The target is the regulatory protein RecX from unclassified Acidobacteriota, or possibly one domain of it.

Target sequence: MNEIYGHALKLLSARDYTVAKLREKLEAKFGRVPDEVLDRLIRKRFLDDRRFAENYVDKRKNRGAVALREELLARGVEADLAGEILAGSGWPSLPDAVKAKMNDWNLRAPLQSRDAGRLFRALLRLGYDEDAIREEIERLEQ

Starting minibinder sequence: MSEKERLSKELEEKLKKFVELVEEGKLSDNEKFSWQRSLGLQAYETGNDELEKKVDRELAKAWNR

Folding the sequences together gives this model.
């Protein structure tokens, strides 16, 4: 195997990569990268986009699924795989995230409008679905 | 002893330790990946095709294919 493969192993010894990101790094240094280099790394399980995505999500338990999906796509994880990982991950549900925020802020139902607005914006910033947040918060205002 | 022979000996010792840790159930999946990346580079650096194949076989066993 040639110089490109050896360099790929050096990069991987330092950190994990998706196939797309490792190709990008190798192309920046060497220009064209033969598909065999990446295929060999995939066959030997040095590259595994599912493993990358699962570990990424596991380390970021305070992020909502919408935000995590965008982050995975930006890092080269394919959309179908990102959706699969997030659907199966057991990521904190919106009700659990709401409960945690209310505990942290010493909030009690029924929520005053000011607190409901602050909670809405915080959950939106974490990447939860806007319509789902609205439904949950409307329940808590009652 | 040549550098490549020394590297091969070091790799064999490291591989033995990896196998022991896997058999004892002492490695998380993340730790197995870290060992895999290190073992893969070291095997390539030896230039020893048979030793690289041995490393590949032990890694495959560790993942319970």
């Amino acid at each position: 195997m040639n110089e490109i493969y050896g360099h790929a192993l050096k990069l991987l010894s330092a950190r994990d990569y998706t196939v797309a990101k490792l190709r990008e790094k190798l192309e920046a240094k060497f220009g064209r990268v033969p598909d065999e280099v990446l295929d060999r790394l995939i066959r030997k399980r040095f590259l595994d986009d599912r493993r990358f995505a699962e570990n990424y999500v596991d380390k970021r338990k305070n992020r909502g699924a919408v935000a995590l999906r965008e982050e995975l796509l930006a890092r080269g994880v394919e959309a179908d795989l990102a959706g699969e990982i997030l659907a199966g991950s057991g990521w904190p549900s919106l009700p659990d995230a709401v409960k945690a925020k209310m505990n942290d802020w010493n909030l009690r139902a029924p929520l005053q409008s000011r607190d409901a607005g602050r909670l809405f914006r915080a959950l939106l910033r974490l990447g939860y679905d806007e319509d789902a947040i609205r439904e949950e918060i409307e329940r808590l205002e009652q | 002893m040549s550098e490549k022979e020394r590297l091969s000996k070091e790799l064999e010792e490291k591989l033995k330790k990896f196998v022991e840790l896997v058999e004892e159930g002492k490695l998380s999946d993340n730790e197995k990946f870290s060992w895999q990346r290190s073992l893969g580079l070291q095997a390539y650096e030896t230039g020893n095709d048979e030793l690289e194949k041995k490393v590949d076989r032990e890694l495959a066993k560790a993942w319970n294919r």

All structures and binding outcomes here are computed predictions, not measurements.

## Trial 1

Problem: Is Gly40Tyr/Leu41Gln likely to make the binder stickier toward the target?

Solution: No, likely far less sticky. On binder helix 2, Gly40 grazes target Leu9 and Phe46, while Leu41 rests against target Leu9, Lys10 and Ser13. The variant cannot be placed reliably. Tyrosine may crowd a tight space while glutamine weakens a nonpolar contact. The starting design remains the parent sequence, which only a predicted improvement replaces.

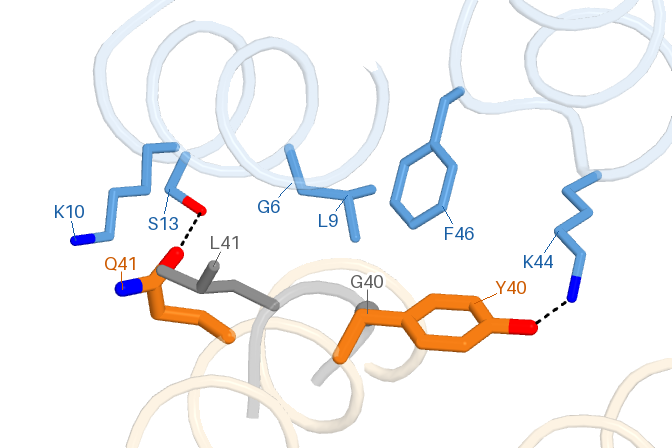
Gly40Tyr/Leu41Gln near target Leu9, Lys10 and Phe46, with old side chains gray, new ones orange and target residues blue. Throughout, dashed lines are the polar contacts of just the one model drawn; only those that persist from model to model count as bonds in the text.

## Trial 2

Problem: Does Arg37Ile/Glu52Ile damage the interface?

Solution: Yes, binding likely suffers. Binder Ile37 touches target Leu12, Ser13 and Phe46 but lacks arginine's hydrogen bond to the Leu12 backbone. On binder helix 3, Ile52 gives up salt bridges to target Arg40 and Lys44. The added nonpolar contact apparently cannot repay these polar losses.

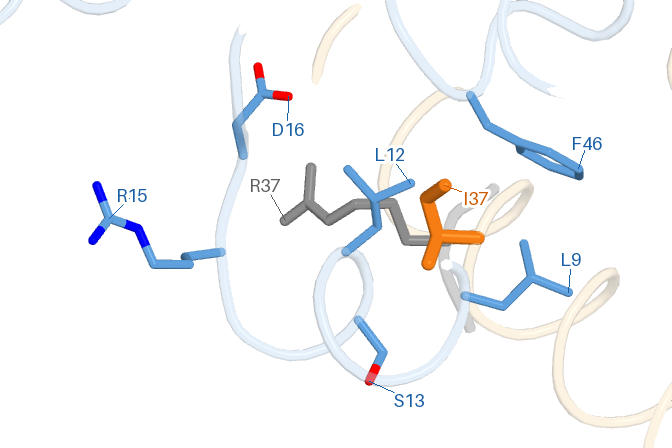
Arg37Ile beside target Leu12, Ser13 and Phe46.

## Trial 3

Problem: Should we worry that Phe33Leu/Leu41Tyr might wreck binding?

Solution: No, it is predicted to enhance it. Binder Leu33 lies against target Arg51, as phenylalanine did. Binder Tyr41 keeps target Leu9 and Lys10, though not Ser13, and binder Arg37 gains a salt bridge to target Asp16. An aromatic ring may suit the leucine and the lysine's hydrocarbon stem, but neither mutation can be credited alone. Both enter the parent sequence.

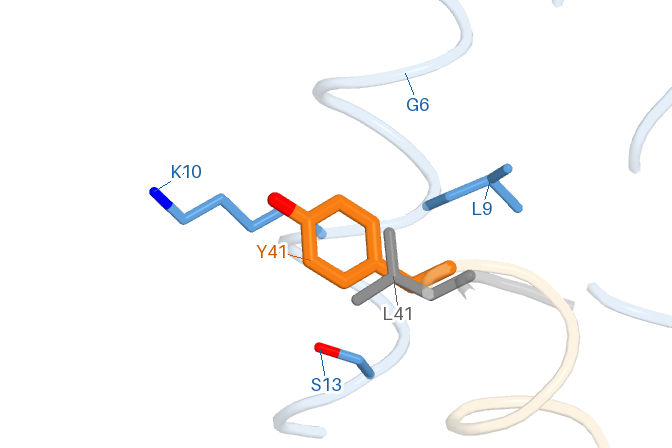
Leu41Tyr beside target Leu9, Lys10 and Ser13.

## Trial 4

Problem: What does Thr46Ser/Trp63Arg do to the interaction with the target?

Solution: It is predicted to loosen it. Binder position 46 has no lasting target contact either way. On helix 3, Arg63 keeps tryptophan's contact with target Arg45 and hydrogen-bonds to the target Lys44 backbone. However, binder Gln36 releases that backbone and target Phe46, and binder Arg37 loses its salt bridge, which may outweigh the gains.

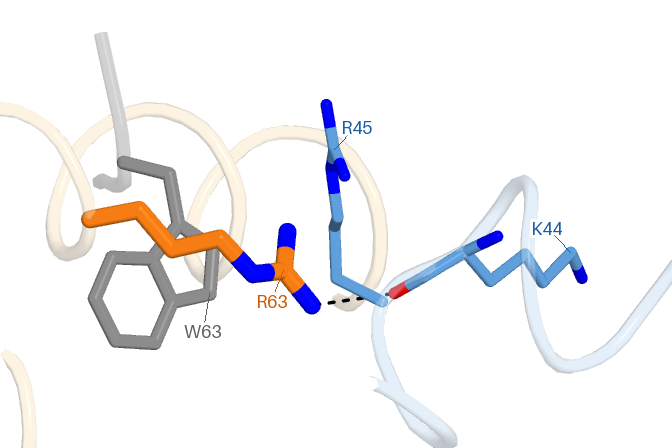
Trp63Arg beside target Lys44 and Arg45.

## Trial 5

Problem: Say we engineer Asp56Tyr/Trp63Asp into the binder. Gain, loss, or no real change in binding?

Solution: A large predicted loss. On binder helix 3, Tyr56 touches target Lys44 and Phe46 but forfeits aspartate's salt bridge to Lys44. Binder Asp63 hardly reaches target Arg45, where tryptophan rested, and binder Gln36 again loses its contacts. Charge at 56 and reach at 63 may both matter.

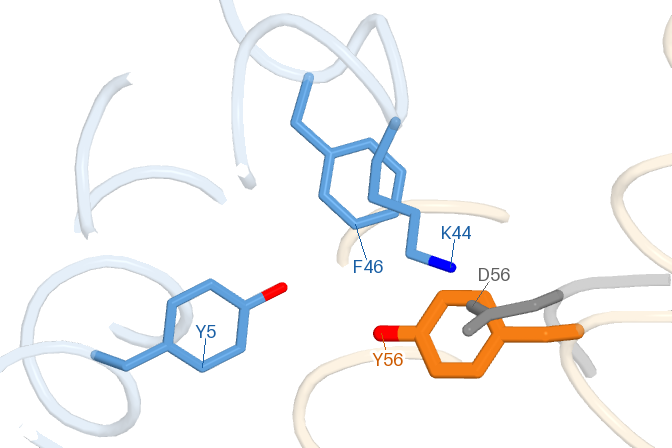
Asp56Tyr beside target Tyr5, Lys44 and Phe46.

## Trial 6

Problem: Is Leu33Asp/Gln36Val/Tyr44Gln likely to strengthen the binder's grip?

Solution: No, the grip is likely much weaker. Binder Asp33 still meets target Arg51, but Val36 drops the hydrogen bond to the target Lys44 backbone. On helix 2, Tyr44 bonds to the target Asn2 backbone and covers target Gly6 and Leu9, whereas Gln44 only touches target Met1, Tyr5 and Leu9. Binder Glu52 also loses its bridge to target Arg40. These missing polar links plausibly share the blame.

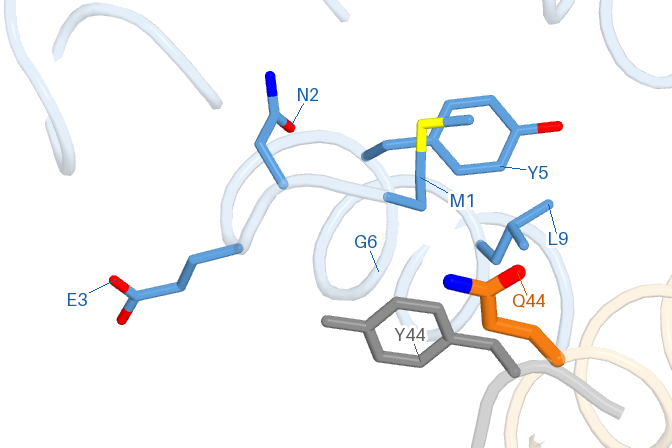
Tyr44Gln among target Met1, Asn2, Tyr5 and Leu9.

## Trial 7

Problem: Does Asn30Val/Glu52Arg/Asp56Glu harm the interface?

Solution: Yes, binding likely suffers badly. In the parent sequence, Asn30 on helix 2 hydrogen-bonds to target Asn55, Glu52 pairs with target Arg40 and Lys44, and Asp56 with that same lysine. No dependable complex emerges for the variant. Repulsion between binder Arg52 and this basic patch is a reasonable but unisolated suspect.

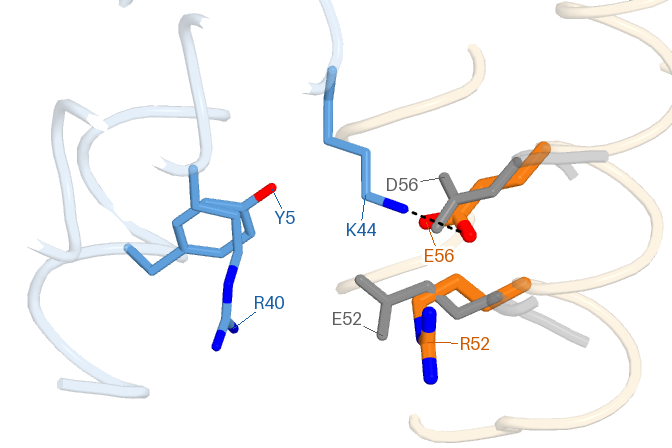
Glu52Arg/Asp56Glu near target Arg40 and Lys44.

## Trial 8

Problem: Is there reason to fear that Leu33Lys/Arg37Gly/Tyr41Arg spoils binding?

Solution: Yes, binding is predicted to worsen sharply. The original side chains meet target Arg51 (from Leu33), Leu12 and Asp16 (from Arg37), and Leu9 and Lys10 (from Tyr41). The variant's placement is uncertain. Glycine removes a salt-bridging side chain and may loosen the helix, while the new positive charges could repel target Arg51 and Lys10.

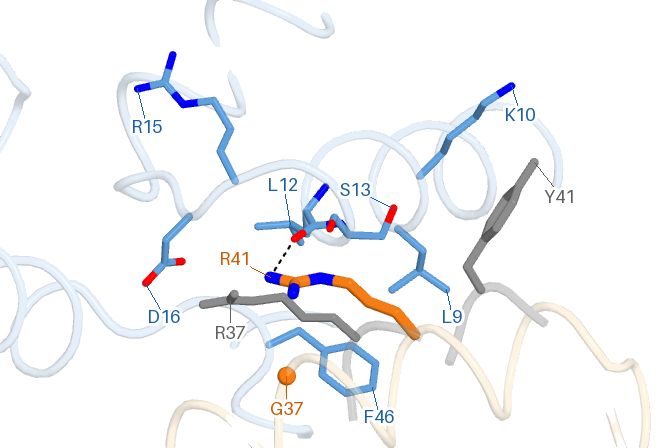
Arg37Gly/Tyr41Arg near target Lys10, Leu12 and Asp16.

## Trial 9

Problem: How does Asn30Leu/Tyr41Leu affect the interaction?

Solution: It likely loosens it. Binder Leu30 leans on target Asn55 and Lys59 without asparagine's hydrogen bond. Binder Leu41 recovers its starting contacts, and binder Arg37 lets go of target Asp16. This mirrors trial 3, suggesting that tyrosine at 41 helps position that arginine.

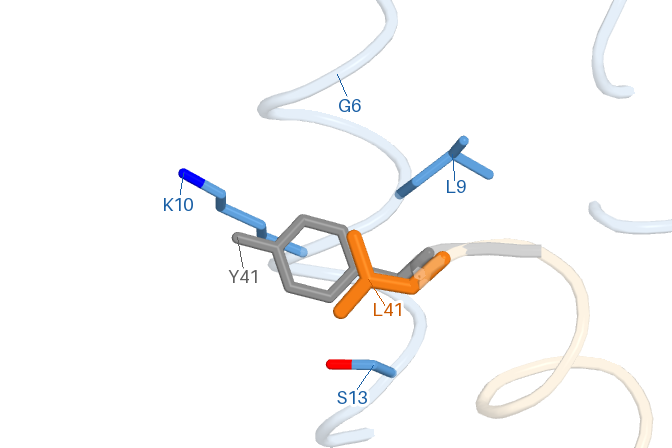
Tyr41Leu beside target Leu9, Lys10 and Ser13.

## Trial 10

Problem: Suppose the binder carries Arg37Pro/Tyr41Glu. Gain, loss, or no real change?

Solution: A large loss is predicted. No trustworthy arrangement replaces the parent sequence's contacts with target Leu9, Lys10, Leu12 and Asp16. Proline lacks the backbone hydrogen that a helix needs and probably distorts helix 2, while glutamate is a poor partner for target Leu9.

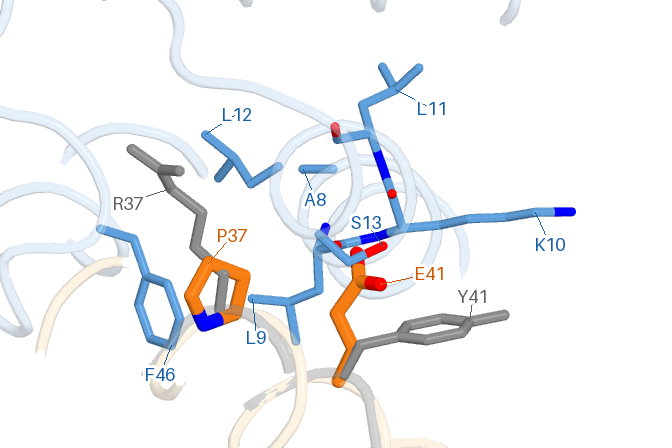
Arg37Pro/Tyr41Glu laid onto the parent sequence's pose, near target Leu9, Lys10 and Leu12.

## Trial 11

Problem: Is Tyr44His/Asp56Pro likely to make the binder stickier?

Solution: No, likely much less sticky. Binder Tyr44 normally engages target Asn2, Gly6 and Leu9, and binder Asp56 pairs with target Lys44. The variant's contacts cannot be assigned with confidence. Histidine may be too short to stand in for tyrosine, and proline removes a charge and may kink helix 3.

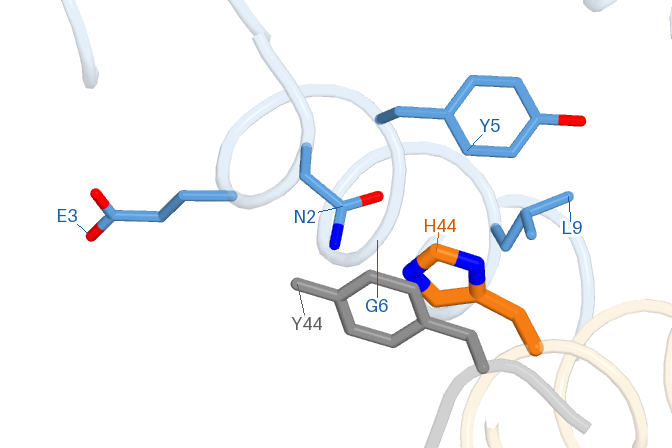
Tyr44His near target Asn2, Gly6 and Leu9.

## Trial 12

Problem: Does Gln36Ile/Asp56Gly damage the interface?

Solution: Yes, predicted binding suffers greatly. Both original residues hold target Lys44, Gln36 by its backbone and Asp56 by its charge. Binder Ile36 only brushes target Phe46, Gly56 makes no lasting contact, and binder Arg37 loses its salt bridge. Releasing both holds on the lysine is a plausible cause.

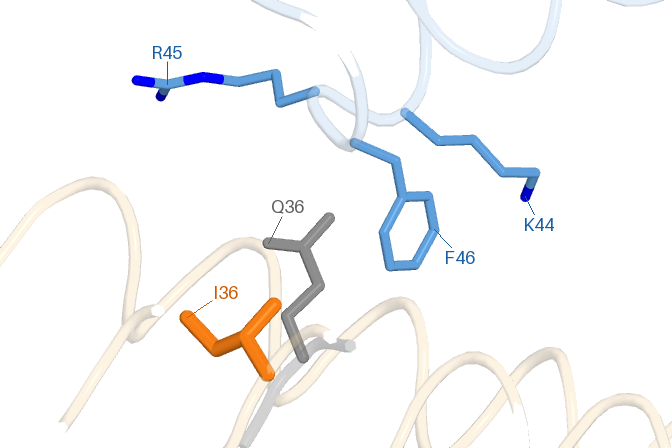
Gln36Ile near target Lys44, Arg45 and Phe46.

## Trial 13

Problem: Should we worry that Phe18Tyr/Leu33Ser/Trp63Arg might ruin binding?

Solution: No, binding is expected to improve. Binder position 18, on helix 1, has no steady target contact before or after. Binder Ser33 keeps leucine's contact with target Arg51 and adds a hydrogen bond. As in trial 4, binder Arg63 takes over the target Lys44 backbone from Gln36, binder Leu59 meets target Phe46, and binder Arg37 loses its bridge. Since that trial fares worse, Ser33 may make the difference, though it is not isolated. All three mutations join the parent sequence.

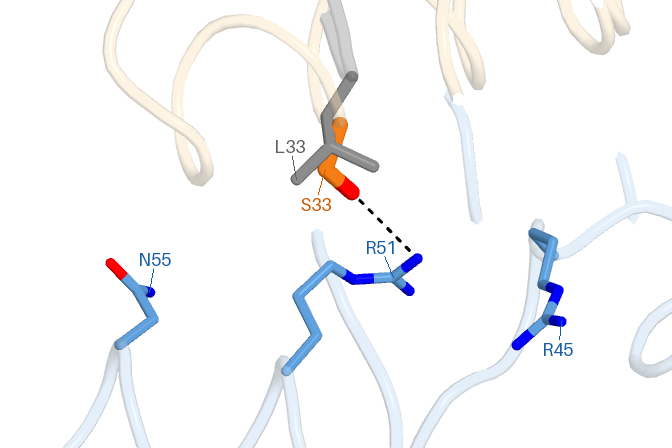
Leu33Ser near target Arg45, Arg51 and Asn55.

## Trial 14

Problem: What does Arg37Met/Tyr41Arg do to the interaction?

Solution: It is predicted to loosen it greatly. Binder Met37 nestles against target Leu9, Leu12 and Phe46 but lacks the hydrogen bonds that arginine now makes to the target Leu12 and Arg15 backbones. Binder Arg41 bonds to target Ser13 and stays on Lys10, but leaves Leu9. Binder Ser33 and Leu59 lose their contacts too. Nonpolar contact at 37 again seems insufficient.

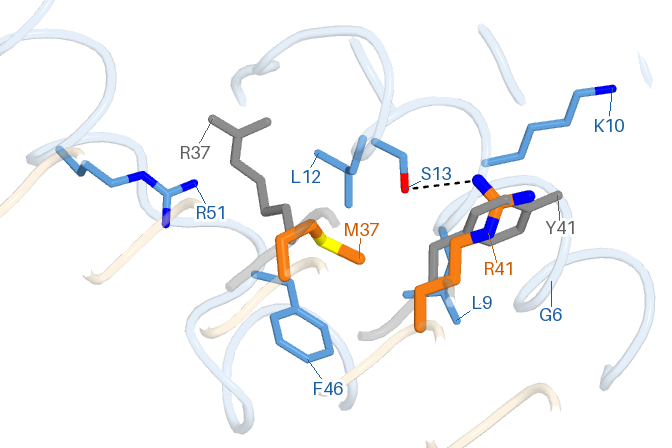
Arg37Met/Tyr41Arg among target Leu9, Lys10, Leu12 and Ser13.

## Trial 15

Problem: Say we introduce Asn30Ser/Gln36Glu. Gain, loss, or no real change?

Solution: A predicted gain. Binder position 30 trades a hydrogen bond with target Asn55 for one with target Lys59. Binder Glu36 merely skims target Phe46, as glutamine does in the parent sequence. The contacts do not clearly explain the gain, though a negative charge may suit the basic surroundings. Both mutations are carried forward.

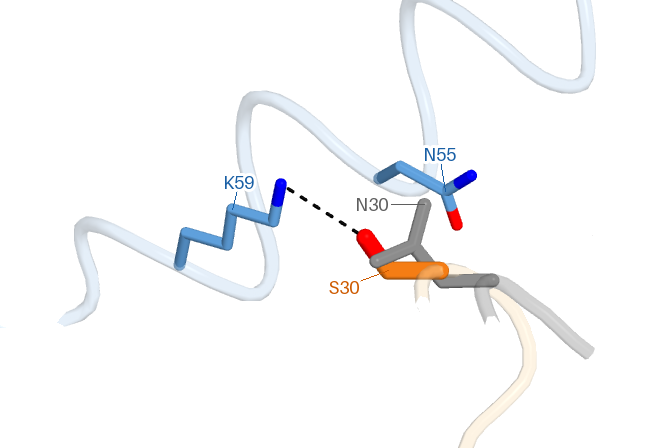
Asn30Ser beside target Asn55 and Lys59.

## Trial 16

Problem: Is Arg37Asp/Tyr41Val likely to tighten the binder's hold?

Solution: No, the hold is likely far weaker. In the parent sequence, Arg37 once more bridges to target Asp16, and Tyr41 covers target Leu9, Lys10 and Ser13. The variant finds no convincing fit. Aspartate could repel target Asp16, and valine may be too small to cover tyrosine's patch.

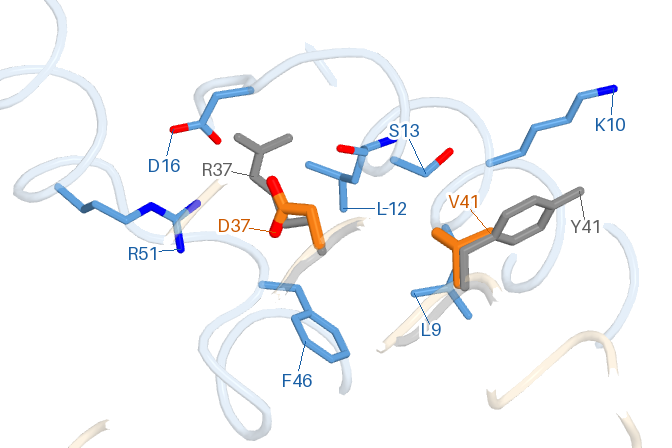
Arg37Asp/Tyr41Val laid onto the parent sequence's pose, near target Leu9, Lys10 and Asp16.

## Trial 17

Problem: Does Arg37Lys/Tyr44Phe harm the interface?

Solution: Yes, binding likely suffers. Binder Lys37 keeps the bridge to target Asp16 but loses the hydrogen bonds to the target Leu12 and Arg15 backbones. Binder Phe44 still covers target Tyr5, Gly6 and Leu9 but has no hydroxyl for the Asn2 backbone. With charge and packing largely preserved, the missing hydrogen bonds are the probable cause.

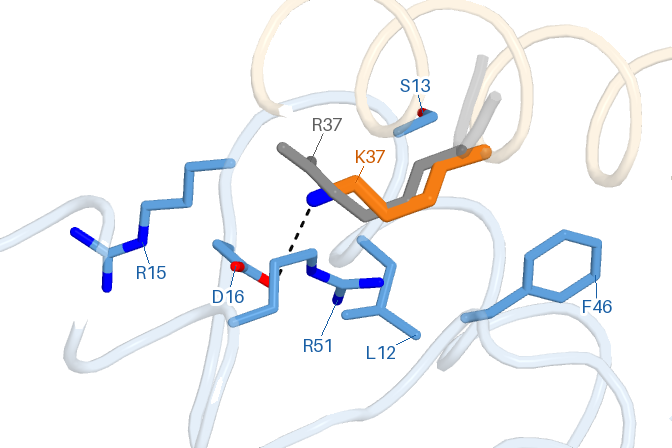
Arg37Lys beside target Leu12, Arg15 and Asp16.

## What the predictions favor

The best design comes from trial 15 and is predicted to bind far better than the start, with a confidently modelled interface. It carries Phe18Tyr/Asn30Ser/Phe33Ser/Gln36Glu/Leu41Tyr/Trp63Arg.

Final sequence: MSEKERLSKELEEKLKKYVELVEEGKLSDSEKSSWERSLGYQAYETGNDELEKKVDRELAKARNR

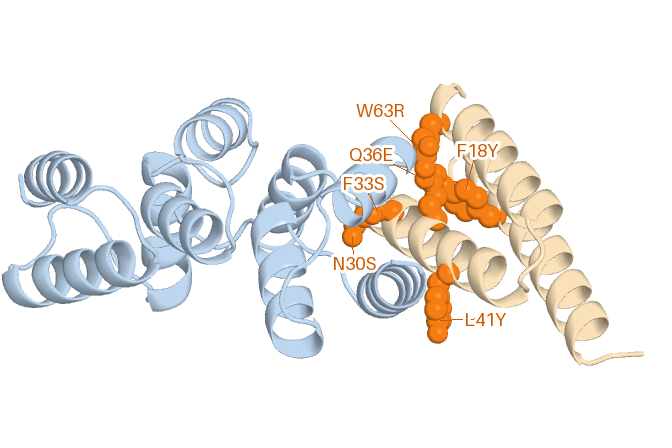
The final complex, with the target pale blue, the binder pale orange and side chains that differ from the start as orange spheres.

Because the mutations come in groups, the preferences at single positions are inferences. On binder helix 2, the predictions favor side chains that combine packing with polar groups. Arg37 reaches target Asp16 and the Leu12 and Arg15 backbones, Tyr41 covers target Leu9, Lys10 and Ser13, and Tyr44 lies over target Tyr5, Gly6 and Leu9 while bonding to the Asn2 backbone. Small hydrogen-bonding serines at 30 and 33 suit target Lys59 and Arg51.

On helix 3, they favor acidic Glu52 and Asp56 opposite the target's Arg40 and Lys44 patch, nonpolar Leu59 against target Phe46, and a side chain at 63 long enough to reach target Arg45. They disfavor replacing Arg37 or Tyr44, putting a charged or small residue at 41, removing the acids at 52 and 56, adding bulk at Gly40, and introducing proline or glycine at helical contact positions.